Side-chain swaps in a nanobody against a DNA methyltransferase

The target is an adenine-specific, site-specific DNA methyltransferase, possibly just one domain of it: MQVKSKQRVADFGEVYTNEREVNAMLDLVKDQTTNPDKTFLEPACGTGNFLVEILRRKLEAVAKRHRKIQTDYELYAVISVGSLYGIDILEDNVRECRKRLLAIFTQHYQSQFPKTYQEKCIRSAEVILSKNILHGDALELKTVKDKKDIVFTEWKPSGKQLQRRDFVYDELVNKNYDADAPEYSDEGNKPEVFKSIKDYPPIHFLELGNDNTL

The starting binder is a 125-residue nanobody: QVQLVESGGGSVQAGGSLRLSCAASGSTSSIAAMGWFRQAPGKEREGVAALVTSTGSTYYADSVKGRFTVSLDNAKNTVYLQMNSLKPEDTALYYCAAKAILKFRGGFLITLLYWGQGTQVTVSA

Computed backbone of the complex, before any changes:
């Protein structure tokens, strides 16, 4: 009964290890992968093959749009990290996924600003990854270690600050999202965000590593 | 939801050919890629071939390049695996898989991997 829940099933990304094949699969949602605000969640993310390629695309778009002003690049690069969510049942995969995503962020950021990059910005990305890439059972909708609801944090910019609030993964996936309704409201407004279970004080995007409320 | 049904497995002598089919139903417009995996006894499941639905791009494991061909019939939402010059080492349970990108509440895009039940391919020496 439980054997299949712990087995790793190869992702399409693992069949093809080079970024070309993964990127060809992402072309279906191409314009979504270049929008830093558009959220992606992979409930069996493995070591992050898809999330890594999404981040590469988002960071390239951020540089094209914002590289002229370093703090604008930094903000939207951090938001790009904040838009990615993952769950994996294996703790080693979670650690590797976080490591790979942080390496992509850091390498791209340092290539854009090799003399002026700020360690606080890298640390903010690391904090976000610790909240967004989680050791959980996506079928049971629970964390692995203590069997609690899987909780993610939403990260939205307001000027140079981040507005942050927690939401429950179970509510995202178990409120049936009818294809007739999910894309738009009556007047084209954004769909309502899920019920927040905790709101955090706003904080400057570079200061996440110094925030004791996380 | 996406459902996948494989067919076309069977037994064949080395050097022979088989054609596998996988019909997709349900939310098929959300499917970004389809392909084939296989699992031989005592081994982990491995990727064989895949196809990106929007571009038609194809990908093959090194062990099957030149012998296997993956193709898609968009009208039937059916992916095929033409297996030629089969070898005993191709013996395995072959699975169809589909990677879907679904839109959920709050504008979330969620990636899911769907599997068929598998079809047996046996290649005798």
């Amino acid at each position: 009964m439980q054997v299949k829940s712990k087995q790793r099933v190869a992702d399409f990304g693992e069949v093809y290890t080079n970024e070309r094949e993964v990127n060809a699969m992402l072309d279906l949602v191409k314009d979504q992968t270049t929008n830093p605000d558009k959220t992606f969640l992979e409930p069996a993310c493995g070591t992050g093959n898809f999330l890594v390629e999404i981040l590469r695309r988002k960071l390239e778009a951020v540089a094209k749009r914002h590289r002229k002003i370093q703090t604008d690049y930094e903000l939207y690069a951090v938001i790009s990290v904040g838009s990615l969510y993952g769950i994996d049942i294996l703790e080693d995969n979670v650690r590797e996924c976080r490591k790979r995503l942080l390496a992509i962020f850091t390498q791209h950021y340092q290539s854009q600003f090799p003399k002026t990059y700020q360690e606080k910005c890298i640390r903010s990305a690391e904090v976000i990854l610790s909240k967004n890439i989680l050791h959980g059972d996506a079928l049971e909708l629970k964390t692995v270690k203590d069997k609690k609801d899987i909780v993610f944090t939403e990260w939205k910019p307001s000027g140079k600050q981040l507005q942050r609030r927690d939401f429950v993964y179970d509510e995202l996936v178990n409120k049936n999202y009818d294809a007739d309704a999910p894309e738009y409201s009556d007047e084209g407004n954004k769909p309502e965000v899920f019920k927040s279970i905790k709101d955090y004080p706003p904080i400057h995007f570079l200061e996440l590593g110094n925030d004791n409320t996380l | 939801q996406v459902q996948l049904v494989e067919s076309g497995g069977g037994s064949v002598q080395a050097g022979g050919s088989l054609r596998l089919s996988c019909a997709a139903s349900g939310s098929t417009s959300s499917i970004a890629a389809m392909g084939w995996f296989r699992q031989a006894p005592g081994k982990e499941r491995e990727g064989v071939a895949a196809l990106v639905t929007s571009t038609g791009s194809t990908y093959y494991a090194d062990s099957v390049k030149g012998r296997f061909t993956v193709s898609l019939d968009n009208a039937k939402n059916t992916v095929y695996l033409q297996m030629n010059s089969l070898k005993p080492e191709d013996t395995a349970l072959y699975y169809c898989a589909a990677k879907a990108i679904l839109k959920f509440r709050g504008g979330f895009l969620i990636t899911l991997l769907y599997w068929g039940q598998g079809t047996q391919v046996t290649v005798s020496a």

Numbering runs sequentially along each chain, without an antibody scheme. The site includes a helical surface of the target, bearing Phe12, Tyr16's neighbour Val15, Glu21 and Met25, and a strand from Thr39 to Pro43. The binder's CDR1, CDR2 and framework meet the helices, while CDR3 pairs backbone to backbone with the strand. Nothing here was measured: both the structures and the effects on binding are computational predictions.

What does p.Arg105Leu do in CDR3? The variant scores below the starting design. The binder's arginine lies against target Tyr177 and Phe194, whereas with leucine the complex cannot be modelled reliably. A long, charged side chain may suit these aromatic rings better, but there are no trustworthy new contacts to compare.

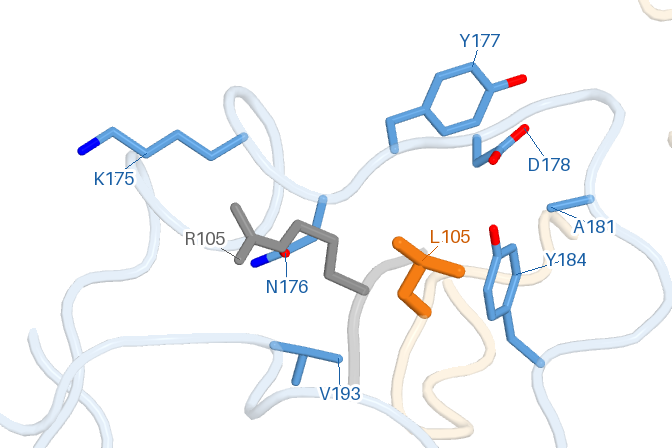
The p.Arg105Leu swap near target Tyr177, Asn176 and Val193, with the old side chain gray, the new one orange and target residues blue. Throughout, dashed lines are the polar contacts of just the one model drawn; the text goes by what most predictions agree on, which may be fewer bonds.

How does p.Gly106Val fare next door? It is expected to hurt, so the starting design stays. Glycine only grazes target Thr39, and valine finds no lasting partner. The loop may need glycine's freedom to bend, which a branched residue restricts.

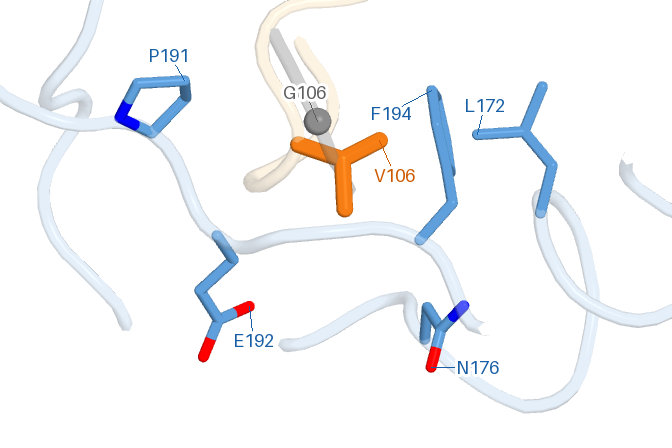
The p.Gly106Val swap with target Leu172, Asn176 and Phe194.

What about p.Val52Ile in CDR2? The modelled interface improves, making this the best design so far. Valine touches target Ala24 and Met25; isoleucine keeps both and also reaches Tyr16 and Glu21. Its extra carbon seems to fill spare room while preserving the branched shape.

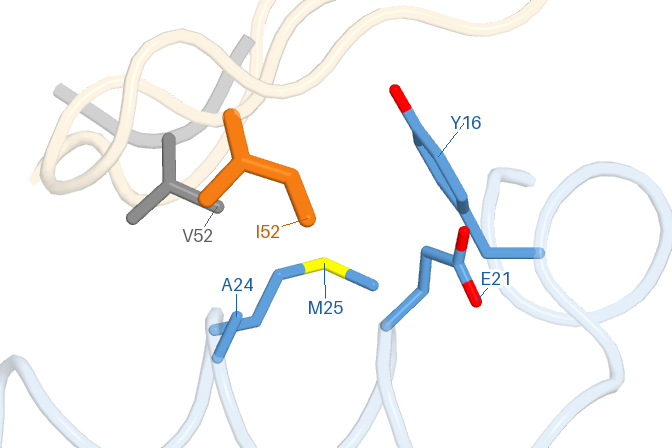
The p.Val52Ile swap with target Tyr16, Glu21, Ala24 and Met25.

Where does p.Phe108Trp in CDR3 lead? This variant scores above the best design so far and replaces it. Tryptophan retains phenylalanine's contacts with target Thr39, Leu41, Tyr85, Phe167 and Leu172, giving up Phe194. Its broader ring probably fills this largely hydrophobic pocket more fully. Elsewhere, binder Gln1 and Ser27 gain hydrogen bonds to target Tyr177, and binder Arg105 to the backbone of target Asn176.

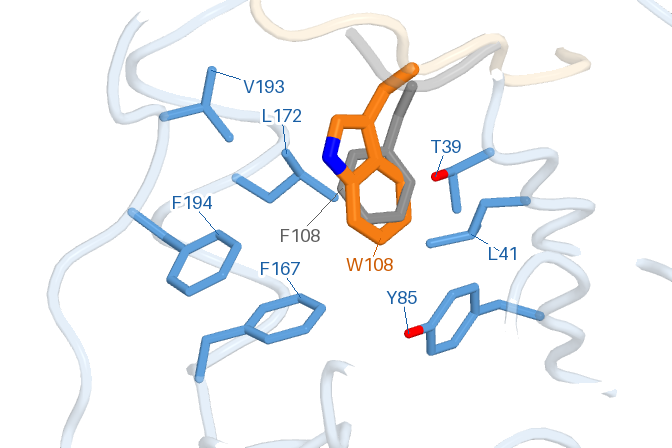
The p.Phe108Trp swap with target Leu41, Tyr85, Phe167 and Leu172.

And p.Trp108Tyr at the same position? The modelled interface deteriorates, and tryptophan stays. Tyrosine hydrogen-bonds to target Glu154 and touches Phe194, but lets go of Leu41, Tyr85 and Phe167. Binder Gly107 also loses its backbone bond to target Thr39. The new polar link appears to be poor payment for the lost hydrophobic contact.

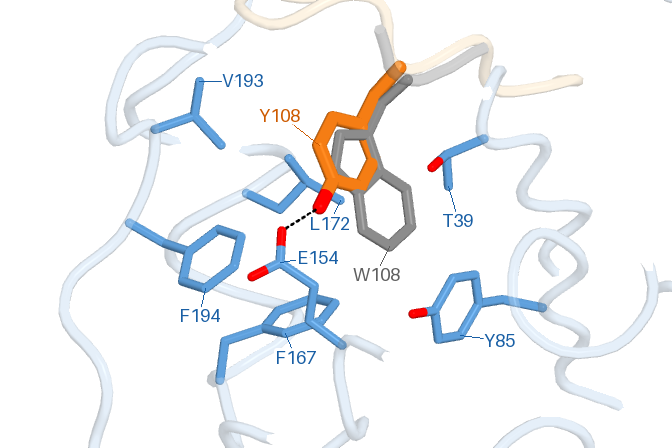
The p.Trp108Tyr swap with target Tyr85, Glu154, Phe167 and Phe194.

What happens with p.Thr111Ile, further along CDR3? It is expected to help, and joins Ile52 and Trp108 in the best design so far. Both residues bond to the backbone of target Leu41, but isoleucine also rests against Glu42. It plausibly adds nonpolar surface while keeping the branching that strands favor. The gain comes even though binder Gln1, Ser27 and Leu102 lose their contacts with target Tyr177.

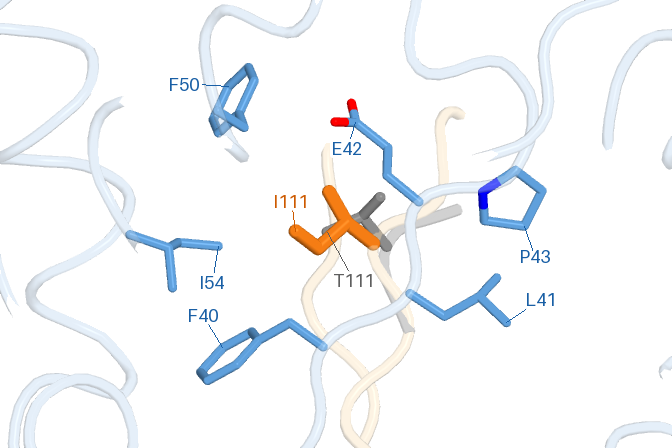
The p.Thr111Ile swap with target Leu41, Glu42 and Phe50.

What is the effect of p.Lys99Leu, near the start of CDR3? The variant scores far below the best design so far. Lysine forms salt bridges with target Asp11 and Glu42 while lying against Phe12 and Phe50. With leucine the binder adopts a different pose, and this residue meets target Met25 and Val29 instead. The charge may be what fixes the binder's orientation.

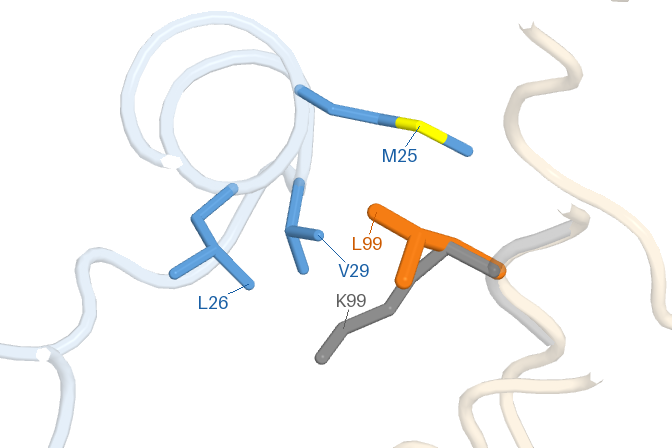
The p.Lys99Leu swap with target Met25, Leu26 and Val29, the old binder laid onto the new pose.

How does p.Leu109Tyr compare in CDR3? It scores about level, so leucine remains. Tyrosine preserves the contacts with target Val29, Gln32 and Phe40 and the backbone bonds to Thr39 and Leu41, and adds Lys38. There seems to be room for a ring here, but little reward.

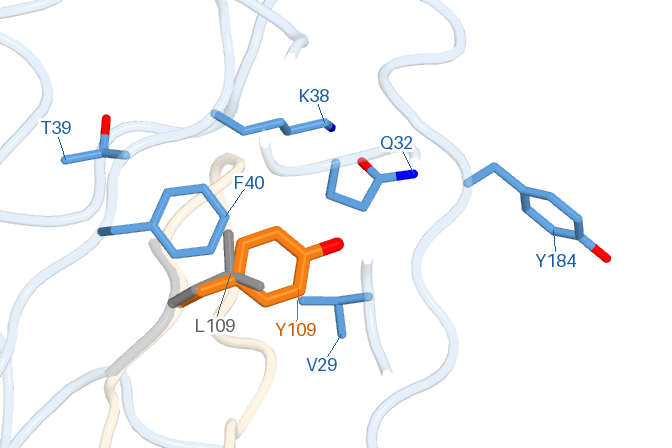
The p.Leu109Tyr swap with target Val29, Gln32, Lys38 and Phe40.

What follows from p.Leu112Trp, also in CDR3? It is expected to hurt badly and is dropped. Leucine sits against target Pro43, while the tryptophan variant yields no dependable placement of the binder. The large ring may not fit, though the uncertain structure cannot confirm that.

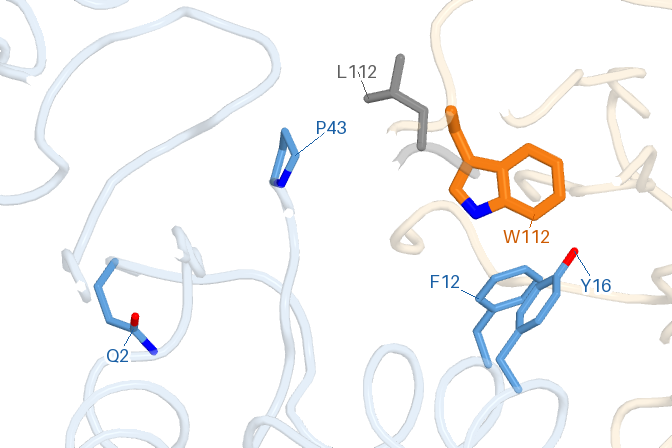
The p.Leu112Trp swap with target Phe12, Tyr16 and Pro43.

What does p.Lys103His bring to CDR3? The modelled interface is essentially as good as before, and lysine stays. Lysine brushes target Val29 and Gln32, and histidine settles more closely on Gln32. Neither that nor a new salt bridge from binder Glu44 to target Arg8 yields a net gain, suggesting that this position contributes little.

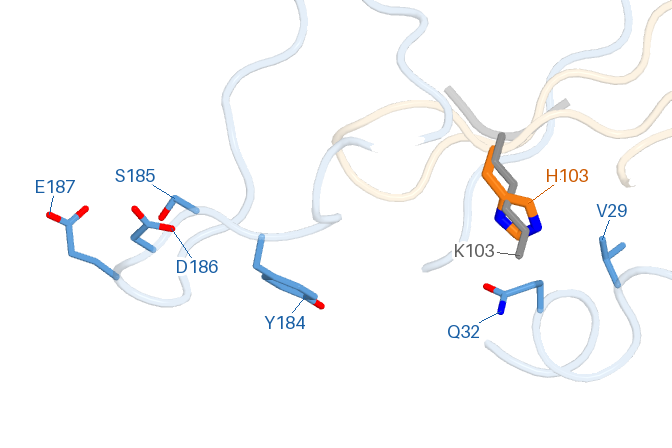
The p.Lys103His swap with target Val29, Gln32 and Tyr184.

How does p.Ala32Pro play out in CDR1? The modelled interface deteriorates sharply. Proline keeps alanine's contact with target Met25 and adds Leu28, but in CDR3, binder Ile101 loses target Leu26, binder Leu109 loses target Val29, and binder Gly107 loses its bond to target Thr39. The rigid ring may disturb how the loops sit together, outweighing the contacts gained.

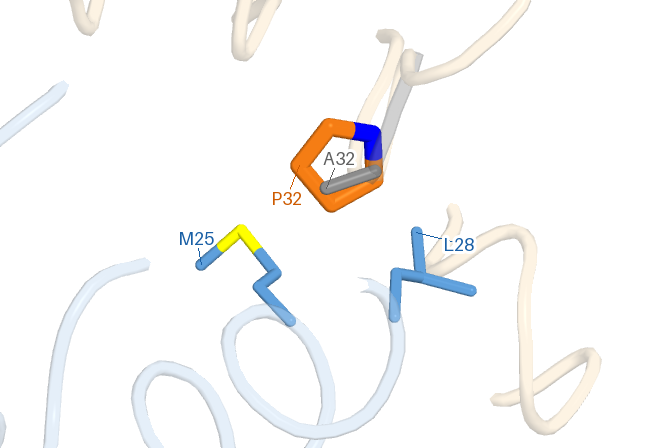
The p.Ala32Pro swap with target Met25 and Leu28.

Back in CDR3, what about p.Lys99Tyr? This variant falls far below the best design so far. Tyrosine still touches target Phe12 and Phe50 and adds Met25, but the salt bridges vanish, as do the hydrogen bonds from binder Ala50 and Ser57 to target Tyr16. Taken with the leucine result, this suggests that nonpolar contact cannot replace the positive charge.

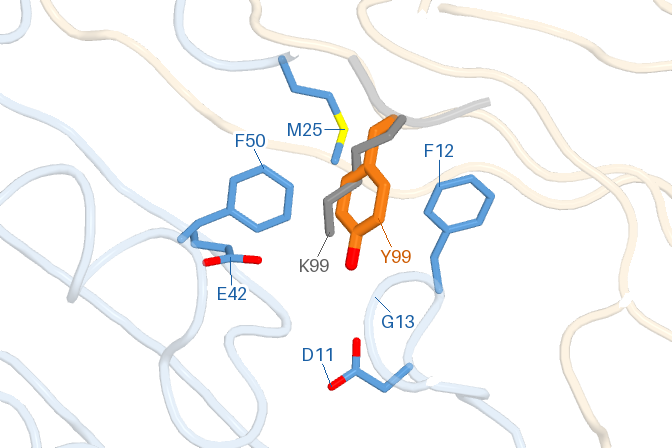
The p.Lys99Tyr swap with target Asp11, Phe12, Glu42 and Phe50.

What comes of p.Ile52Met in CDR2? It is expected to hurt, so isoleucine is retained. Methionine holds on to target Glu21, Ala24 and Met25 but misses Tyr16, which also loses its hydrogen bond with binder Ser57. Valine missed Tyr16 too, so isoleucine's particular combination of reach and shape may be what matters.

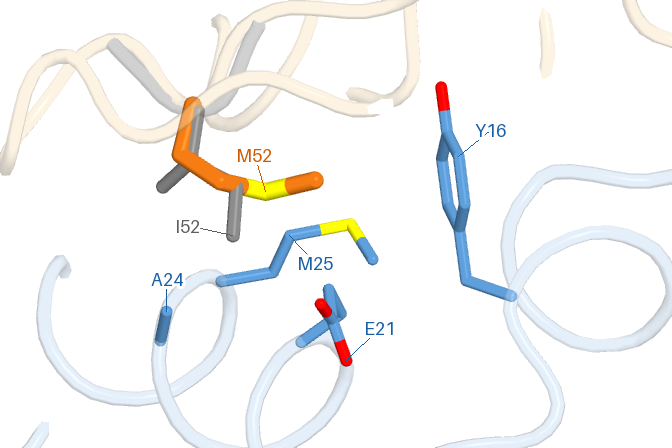
The p.Ile52Met swap with target Tyr16, Glu21, Ala24 and Met25.

How does p.Tyr59Arg do in the same loop? It scores neither clearly above nor below the best design so far, which stands. Arginine keeps tyrosine's contacts with target Val15 and Tyr16 and adds a salt bridge to Glu21. The cost of pulling the charges away from water may cancel that attraction.

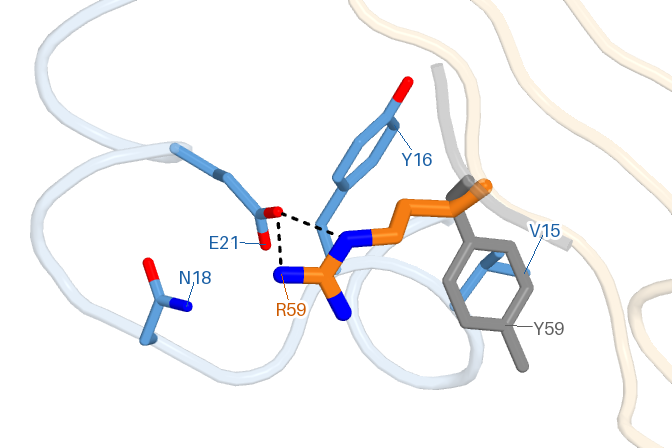
The p.Tyr59Arg swap with target Val15, Tyr16 and Glu21.

What about p.Phe104Tyr in CDR3? It is expected to make little difference and is not carried forward. Either ring only skims target Leu172 and Val173, so the added hydroxyl presumably has little to engage or disrupt.

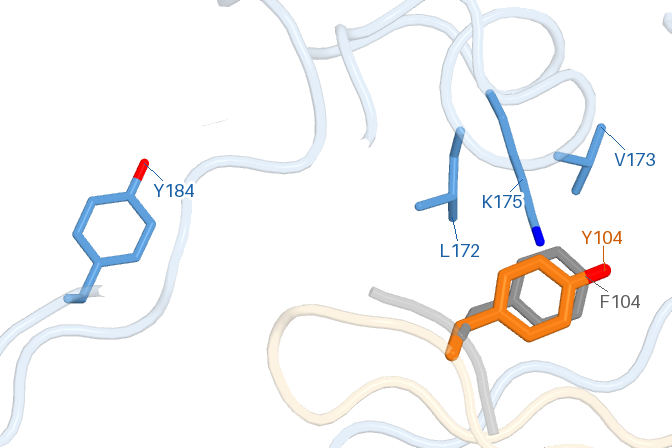
The p.Phe104Tyr swap with target Leu172 and Val173.

Where does p.Ala32Ser leave CDR1? The variant scores below the best design so far. Like proline, serine touches target Leu28 as well as Met25, while contacts slip elsewhere: binder Phe37 loses target Asp11, and binder Ala50 loses target Phe12. This nonpolar spot may favor plain alanine over either a hydroxyl or a ring.

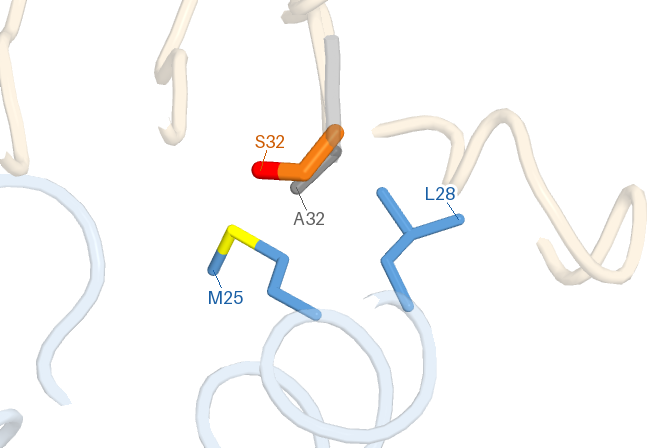
The p.Ala32Ser swap with target Met25 and Leu28.

And p.Ala33Thr, one residue along? The modelled interface deteriorates greatly. Alanine touches target Phe12 and Met25, but threonine keeps only Met25 and the pose shifts. Binder Ala50 also loses its contact with target Phe12 and its hydrogen bond to Tyr16. The space seems too tight for a branched, polar side chain.

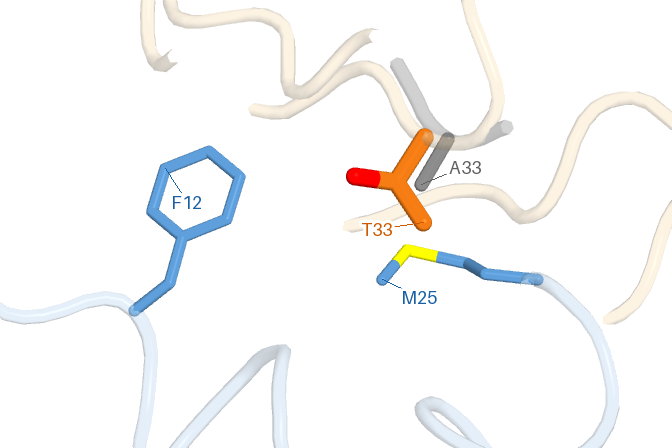
The p.Ala33Thr swap with target Phe12 and Met25.

The best design overall carries p.Val52Ile, p.Phe108Trp and p.Thr111Ile. It scores far above the start, and its interface is predicted with confidence: QVQLVESGGGSVQAGGSLRLSCAASGSTSSIAAMGWFRQAPGKEREGVAALITSTGSTYYADSVKGRFTVSLDNAKNTVYLQMNSLKPEDTALYYCAAKAILKFRGGWLIILLYWGQGTQVTVSA

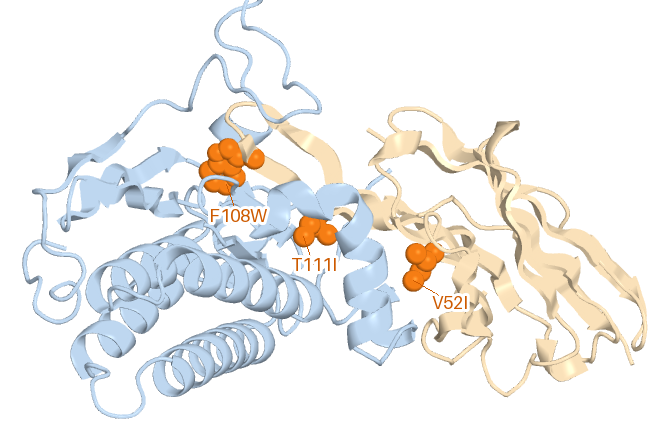
The whole final complex, with the target pale blue, the binder pale orange and the side chains that differ from the start as orange spheres.

For this target, the predictions favor a CDR3 that pairs with the strand at target Thr39 and Leu41, with hydrophobic side chains fitted around it. On the binder, that means tryptophan at 108 for the pocket formed by target Leu41, Tyr85, Phe167 and Leu172, isoleucine at 111 against target Glu42, and leucine at 112 against target Pro43. They also favor the positive charge of binder Lys99 between target Asp11 and Glu42. On the helical side, isoleucine suits binder position 52, and small, nonpolar alanines suit 32 and 33. Binder Phe37 and Ala50 also cover target Phe12, though neither was varied.

The predictions argue against removing the charge at binder position 99, enlarging 32, 33 or 112, trading the hydrophobic fit at 108 for a hydrogen bond, or putting leucine in place of Arg105 or valine in place of Gly106. Binder positions 59, 103, 104 and 109 tolerate the swaps tried, but their extra contacts, where any appear, bring no clear predicted gain.